**Client:** The target is the RNase NYN domain-containing protein from Sulfitobacter.

Target sequence: MKVTVLVDGSNTLFWGGEQARPELPKAVATSLVARRFQPVVFFDHSIDRWMNSAALDGLRMIAEVIIAPRGTKADALLLAACQGGKIQIISNDRFRDWRPDYPHMRKEWFVTGSIGKGQRVSFSKKLRSAPL

Starting minibinder: MSERERELRREAREILRFMRAPFRLFRSRGLLNDEIFDALREVFQALLAQFSPEDRRRYFGVPDVSTMSNEELAEFLA

Modelled complex:
Amino acid sequence: MKVTVLVDGSNTLFWGGEQARPELPKAVATSLVARRFQPVVFFDHSIDRWMNSAALDGLRMIAEVIIAPRGTKADALLLAACQGGKIQIISNDRFRDWRPDYPHMRKEWFVTGSIGKGQRVSFSKKLRSAPL
Amino acid sequence: MSERERELRREAREILRFMRAPFRLFRSRGLLNDEIFDALREVFQALLAQFSPEDRRRYFGVPDVSTMSNEELAEFLA
């Protein structure tokens, strides 16, 4: 079974700069699938401001998408799943405001990345290819 | 059924869908453990807290989930 990787989808919208770019979450997920991982992409309920239904449907063809309803933040479930499952998170967010609530987090579970020329995706470290 | 009641049912369905999706996904991938259940319980209880106790019983069938065992929560979300 392919290894699961969590993606902070809301964060990946901004890997290209200050403006949200609706194509970037799929670019990141596509890179993960090409590396033989199973991405799960989390968004807050406000994702409709940044991605239309066609963009979301396109992403859903290659990754599981979880959208938090109003009244909670996707960060809470994302971080809980990371700590509980020992699953790596793709995000450039440090989650400093949340870290006191997750004392068993390990630094190696947080993976940052960048978008280069031609939307080439790079990660700060090699992703684990075996289940945690 | 009033417009307000229609909206509450819609919101409750969205919340249940959101709670069930990660549970079912993690179950299918063999990722469930005590910490995942604790997280699901905490998130669900926070969402339920936005409703009156009467509305919780009416639209979710429970007053809260904070005291549910992992087995009870799994059965509810299954």

**Consultant:** All structures and binding effects discussed here are computed predictions, not laboratory measurements.

**Client:** What does L to Y at position 25 of the binder do?

**Consultant:** Predicted binding is far weaker than for the parent, meaning the best design so far. In helix 1, L25 rests against the target's V40 and E64. With tyrosine no reliable binding arrangement emerges, perhaps because the ring is too bulky.

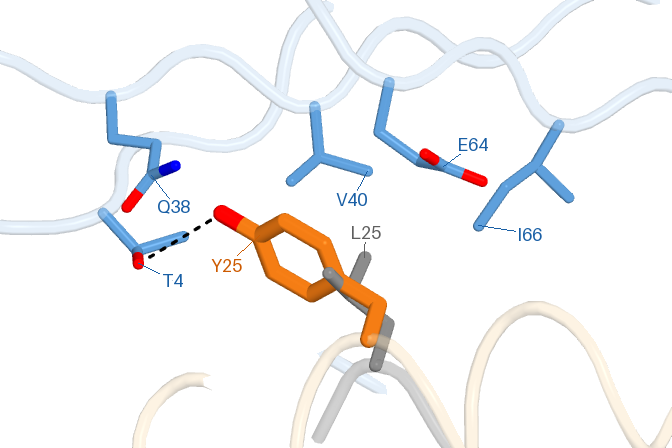
L to Y at position 25 near target V40 and E64, with the old side chain gray, the new one orange and target residues blue. Each close-up shows one of several predicted models, with close polar atoms joined by dashes; the text counts only contacts that most of the models share.

**Client:** And F to M at position 18?

**Consultant:** A large predicted loss. F18, also in helix 1, covers target residues I66 through P69, plus T72 and L77. Methionine leaves the binder's placement uncertain, suggesting that this mostly nonpolar patch needs a broad ring.

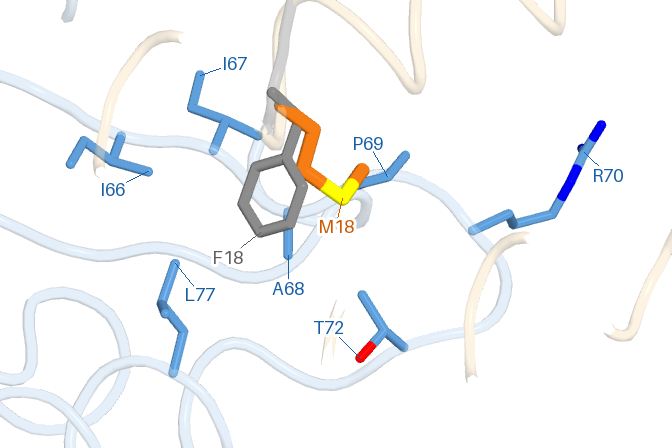
F to M at position 18, overlaid on the parent's pose near target I66, P69 and L77.

**Client:** What about N to T at position 33 with L to M at position 40?

**Consultant:** The pair outperforms the parent in silico and replaces it. The binder's loop residue 33 gives up a hydrogen bond to the backbone of target G84, while residue 40 in helix 2 only grazes target L77 either way. These contacts don't explain the gain, and neither change can be credited alone.

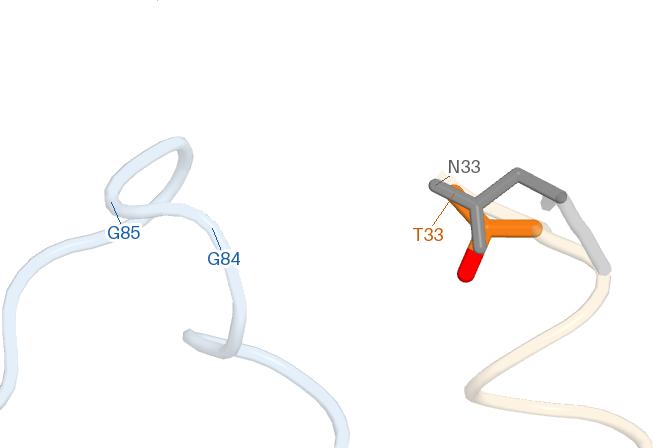
N to T at position 33 beside target G84 and G85.

**Client:** How does R to K at position 29 fare?

**Consultant:** It underperforms in silico. R29, in helix 1, hydrogen-bonds to target T4 and leans on Q38. Lysine bonds to Q38 instead, and the binder's L25 and L31 lose their respective contacts with target E64 and T4. Arginine's wider head may hold this region together better.

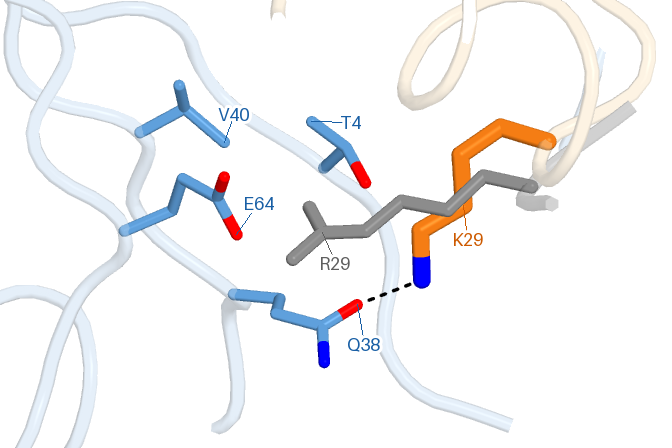
R to K at position 29 with target T4, Q38, V40 and E64.

**Client:** Next, F to L at position 18?

**Consultant:** Predicted binding is much weaker. Where F18 spreads over the target's I66 to P69 stretch, leucine yields no dependable complex. Being hydrophobic is apparently not enough.

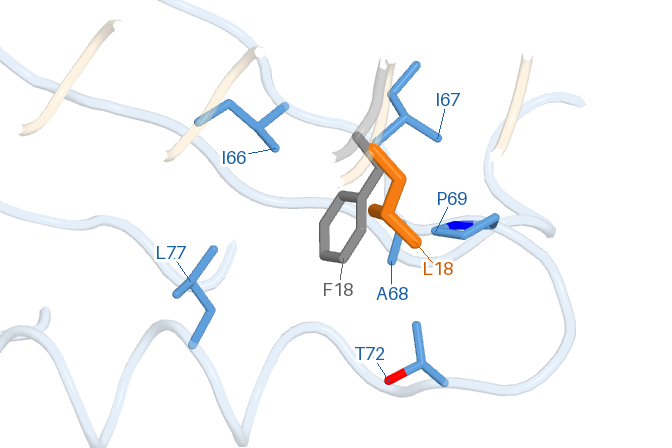
F to L at position 18, overlaid on the parent's pose near target I66 through P69.

**Client:** And L to M at position 25?

**Consultant:** This round brings a large predicted gain and a new parent. M25 keeps leucine's contacts with target V40 and E64. Nearby, the binder's R29 gains a salt bridge to target E64, packing against T4 and a hydrogen bond to Q38's backbone. A flexible, unbranched neighbor plausibly lets the arginine settle.

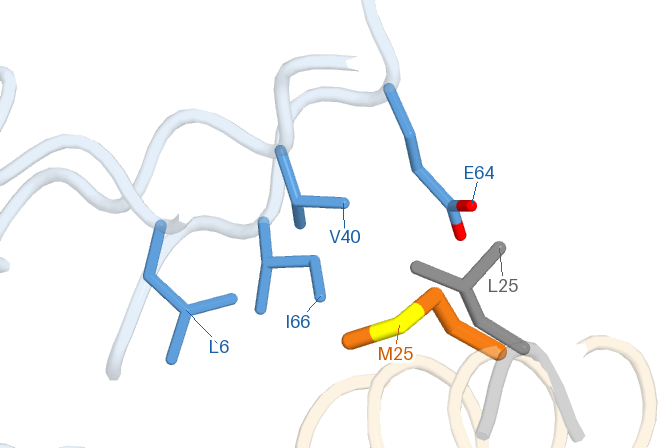
L to M at position 25 among target L6, V40, E64 and I66.

**Client:** What comes of E to R at position 42?

**Consultant:** A large predicted loss. E42, in helix 2, has no lasting target contact, and arginine merely brushes target Y102. The binder's R29 loses its bond to target Q38's backbone, and its A39 leaves target L77, though why is unclear.

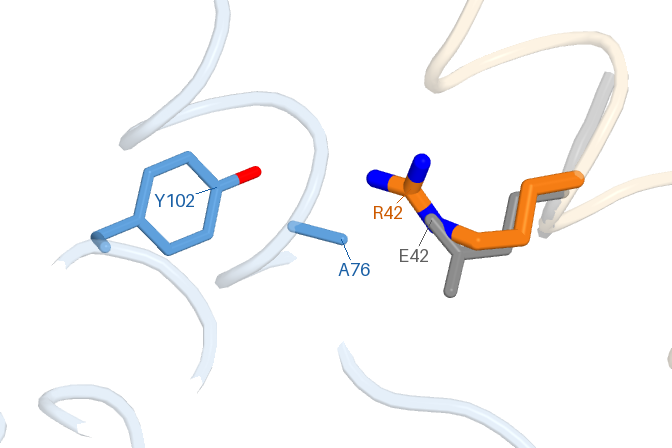
E to R at position 42 with target A76 and Y102.

**Client:** R to K at position 58?

**Consultant:** Predicted binding is essentially unchanged, so the parent stays. Neither side chain engages the target from this helix 3 site.

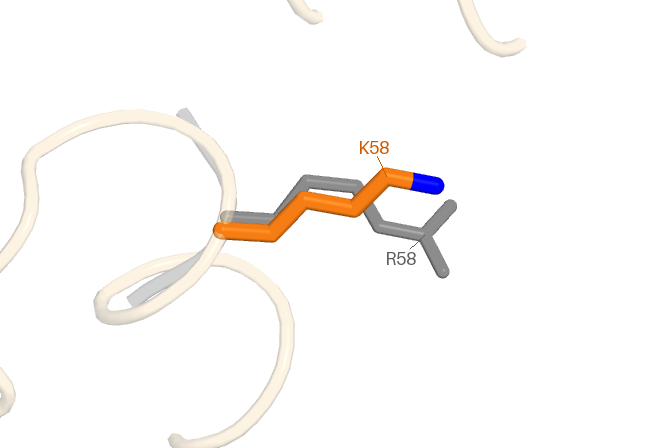
R to K at position 58, with no target residue near enough to draw.

**Client:** How about R to Q at position 29 plus L to Q at position 31?

**Consultant:** Together they underperform badly in silico. Q29 only skims the target, losing arginine's hydrogen bonds and its salt bridge to E64. In the binder's loop, Q31 keeps target I87 but trades T4 for a hydrogen bond to G85's backbone. The lost charge may matter, but this round doesn't isolate it.

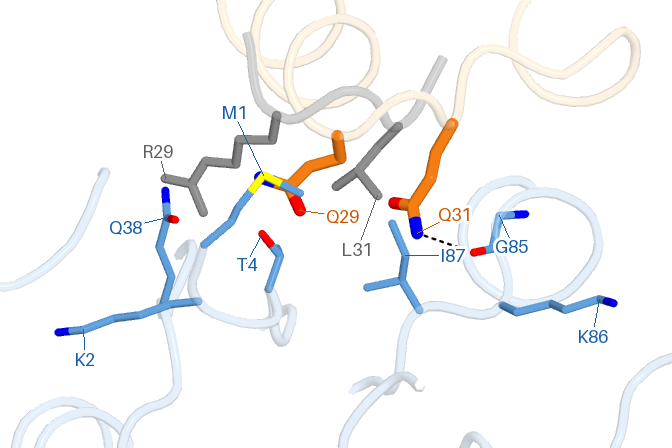
R to Q at position 29 and L to Q at position 31 near target T4, Q38, G85 and I87.

**Client:** E to D at position 14?

**Consultant:** No appreciable predicted difference. The shorter aspartate no longer reaches target P69 from helix 1, so that contact seems dispensable.

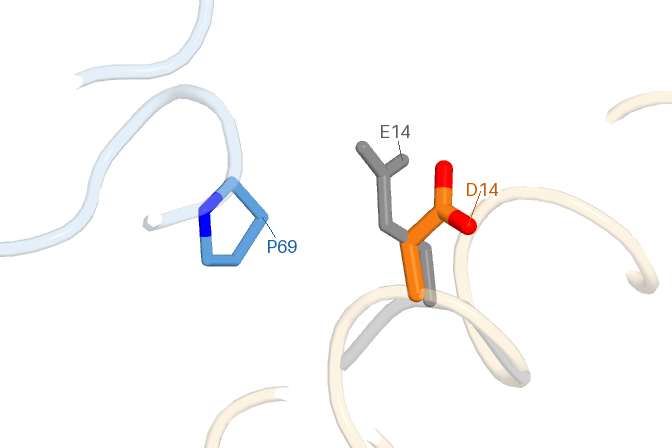
E to D at position 14 beside target P69.

**Client:** And I to T at position 15 with F to Q at position 18?

**Consultant:** Predicted binding is far weaker. Residue 15 loses a marginal contact with target P69. Q18 keeps P69 and bonds to target R70's backbone, but abandons the rest of the ring's patch. Losing the ring is the likelier cause, given the single changes at 18.

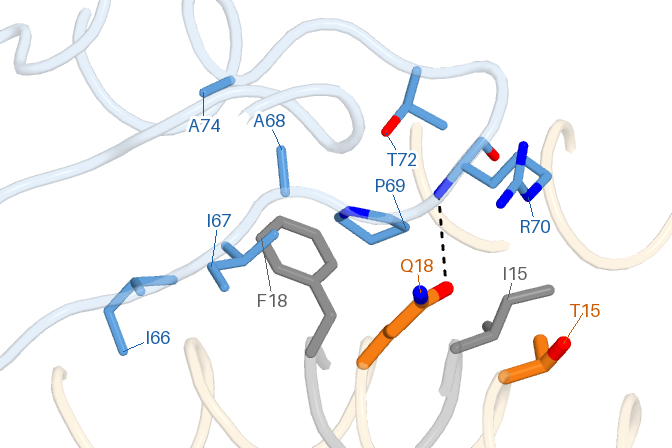
I to T at position 15 and F to Q at position 18 near target I66 through R70.

**Client:** What does P to A at position 22 give?

**Consultant:** A predicted gain, which is carried forward. Proline sits against target I66 and L77, which alanine hardly reaches. However, the binder's M25 now meets target F42 and I66, and its R29 meets target V40. Proline disrupts helical hydrogen bonding, so replacing it may let helix 1 seat better.

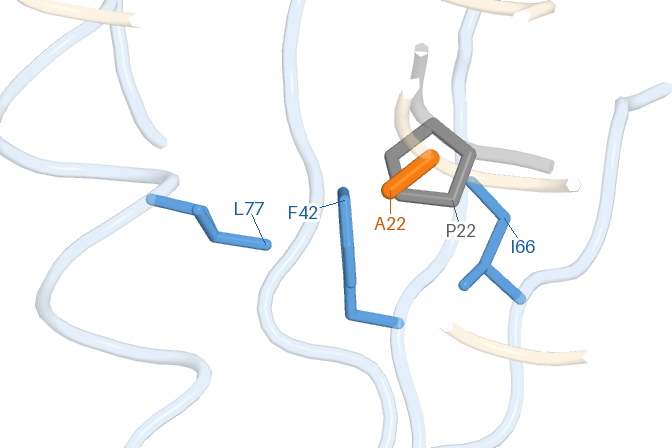
P to A at position 22 with target F42, I66 and L77.

**Client:** V to T at position 43?

**Consultant:** It ties with the parent in silico. Valine in helix 2 presses on target L77; the similarly sized but polar threonine contacts it only lightly, at no evident cost.

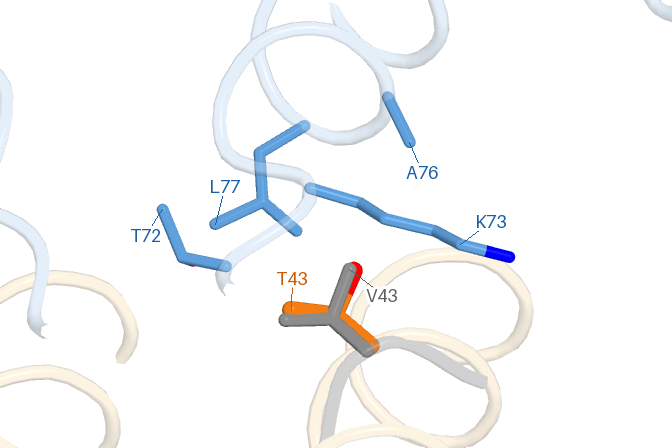
V to T at position 43 near target T72, A76 and L77.

**Client:** L to K at position 47, together with R to Q at position 57?

**Consultant:** Predicted binding holds level. L47 lies against the target's loop at P69, G71 and T72, whereas lysine just grazes R70. Binder residue 57 has no stable target contact in either form.

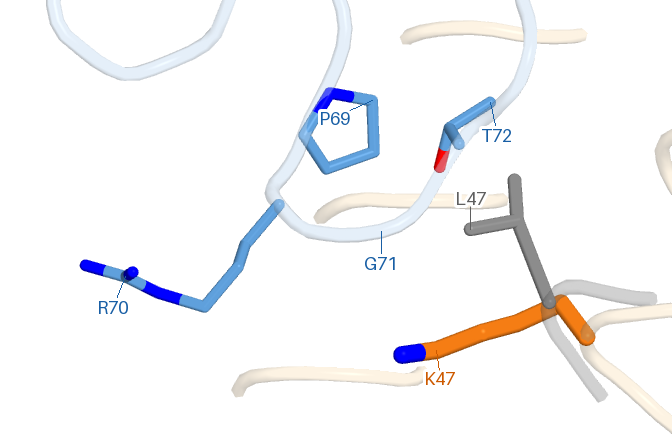
L to K at position 47 beside target P69 through T72.

**Client:** I to V at position 36 with Q to E at position 50?

**Consultant:** Neither a predicted gain nor a loss. In helix 2, valine retains isoleucine's contacts with target A80 and A81, while residue 50 sheds only faint ones with target R70 and G71.

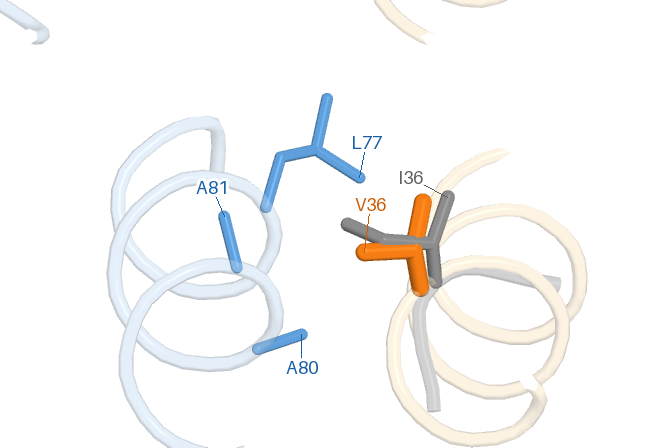
I to V at position 36 with target L77, A80 and A81.

**Client:** And I to V at position 36 alone?

**Consultant:** About even in silico. Target A80 and A81 stay covered, so isoleucine's extra carbon appears unnecessary.

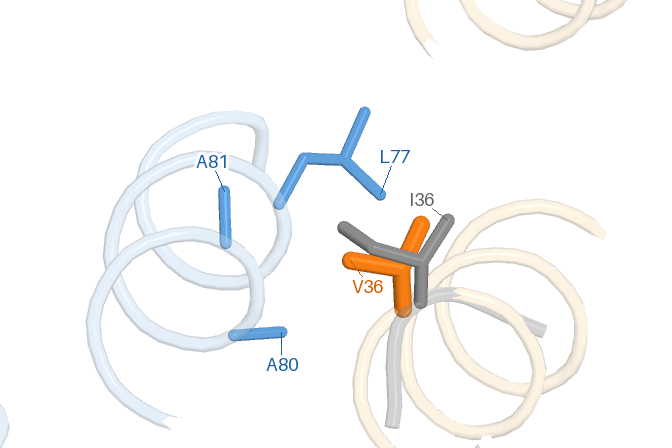
I to V at position 36 near target L77, A80 and A81.

**Client:** What about E to R at position 42 on the current parent?

**Consultant:** This time predicted binding hardly moves. Arginine again brushes target Y102 where glutamate has no stable partner, but nothing is lost elsewhere. This parent carries A22, which may make it more tolerant.

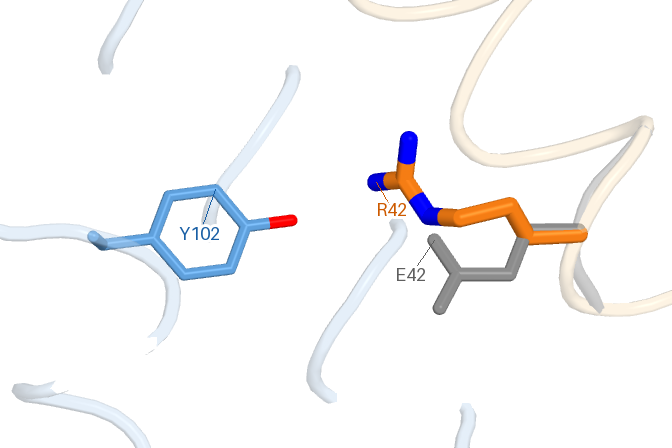
E to R at position 42 beside target Y102.

**Client:** F to M at position 18 with R to E at position 29?

**Consultant:** A large predicted loss, with no trustworthy placement of the binder. The ring over target I66 to P69 is gone, and a negative charge replaces the partner of target E64, probably repelling it. M18 already does badly alone, so glutamate's share is unknown.

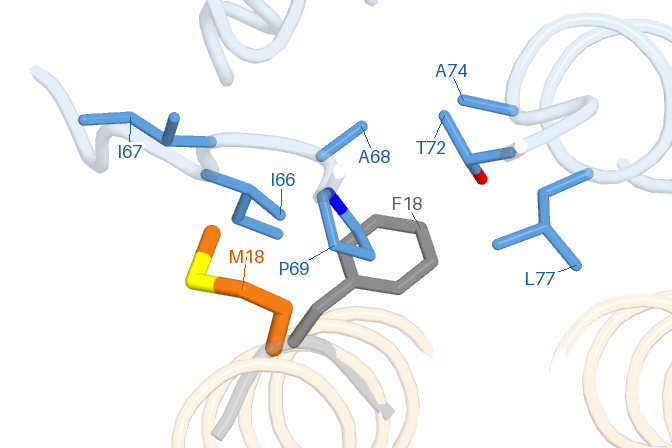
F to M at position 18, overlaid on the parent's pose near target I66, P69 and L77.

**Client:** L to Y at position 31 with E to F at position 35?

**Consultant:** The pair roughly matches the parent in silico and isn't kept. Y31 holds target I87 but loses T4, and the binder's R29 slips off target V40. F35 adds target A80 and G84 to glutamate's contact with Q83. These effects may cancel.

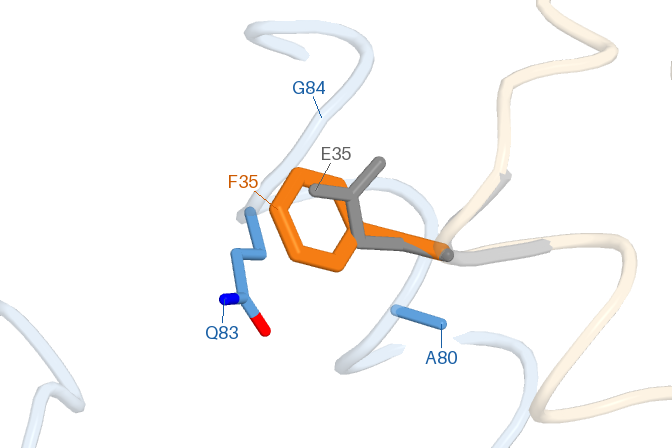
E to F at position 35 with target A80, Q83 and G84.

**Client:** Which design is best overall?

**Consultant:** The one combining N to T at position 33, L to M at position 40, L to M at position 25 and P to A at position 22. Its predicted binding is far stronger than the starting design's, and its interface is modelled with confidence.

Final sequence: MSERERELRREAREILRFMRAAFRMFRSRGLLTDEIFDAMREVFQALLAQFSPEDRRRYFGVPDVSTMSNEELAEFLA

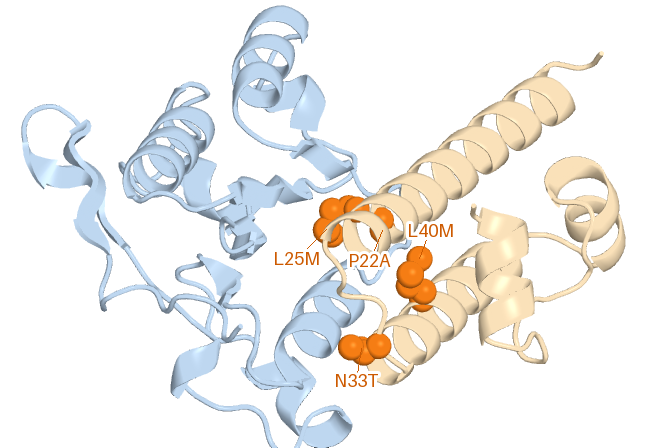
The final complex, with the target pale blue, the binder pale orange and the changed side chains as orange spheres.

**Client:** So what does this target want from a binder?

**Consultant:** The predictions favor an interface carried by helix 1: phenylalanine at 18 over target I66 to P69 and L77, flexible methionine at 25 against target V40, F42, E64 and I66, and arginine at 29 bonding to target T4, Q38 and E64. Between them, alanine at 22 is preferred to proline.

The binder's F26, I36, M40 and V43 add nonpolar cover to the target helix bearing L77, A80 and A81, although F26 is never varied. Binder positions 14, 36, 43 and 47 tolerate the smaller or more polar residues tried.

The predictions argue against methionine, leucine or glutamine at 18, tyrosine at 25, and replacing R29, even with lysine. Arginine at 42 is neutral at best.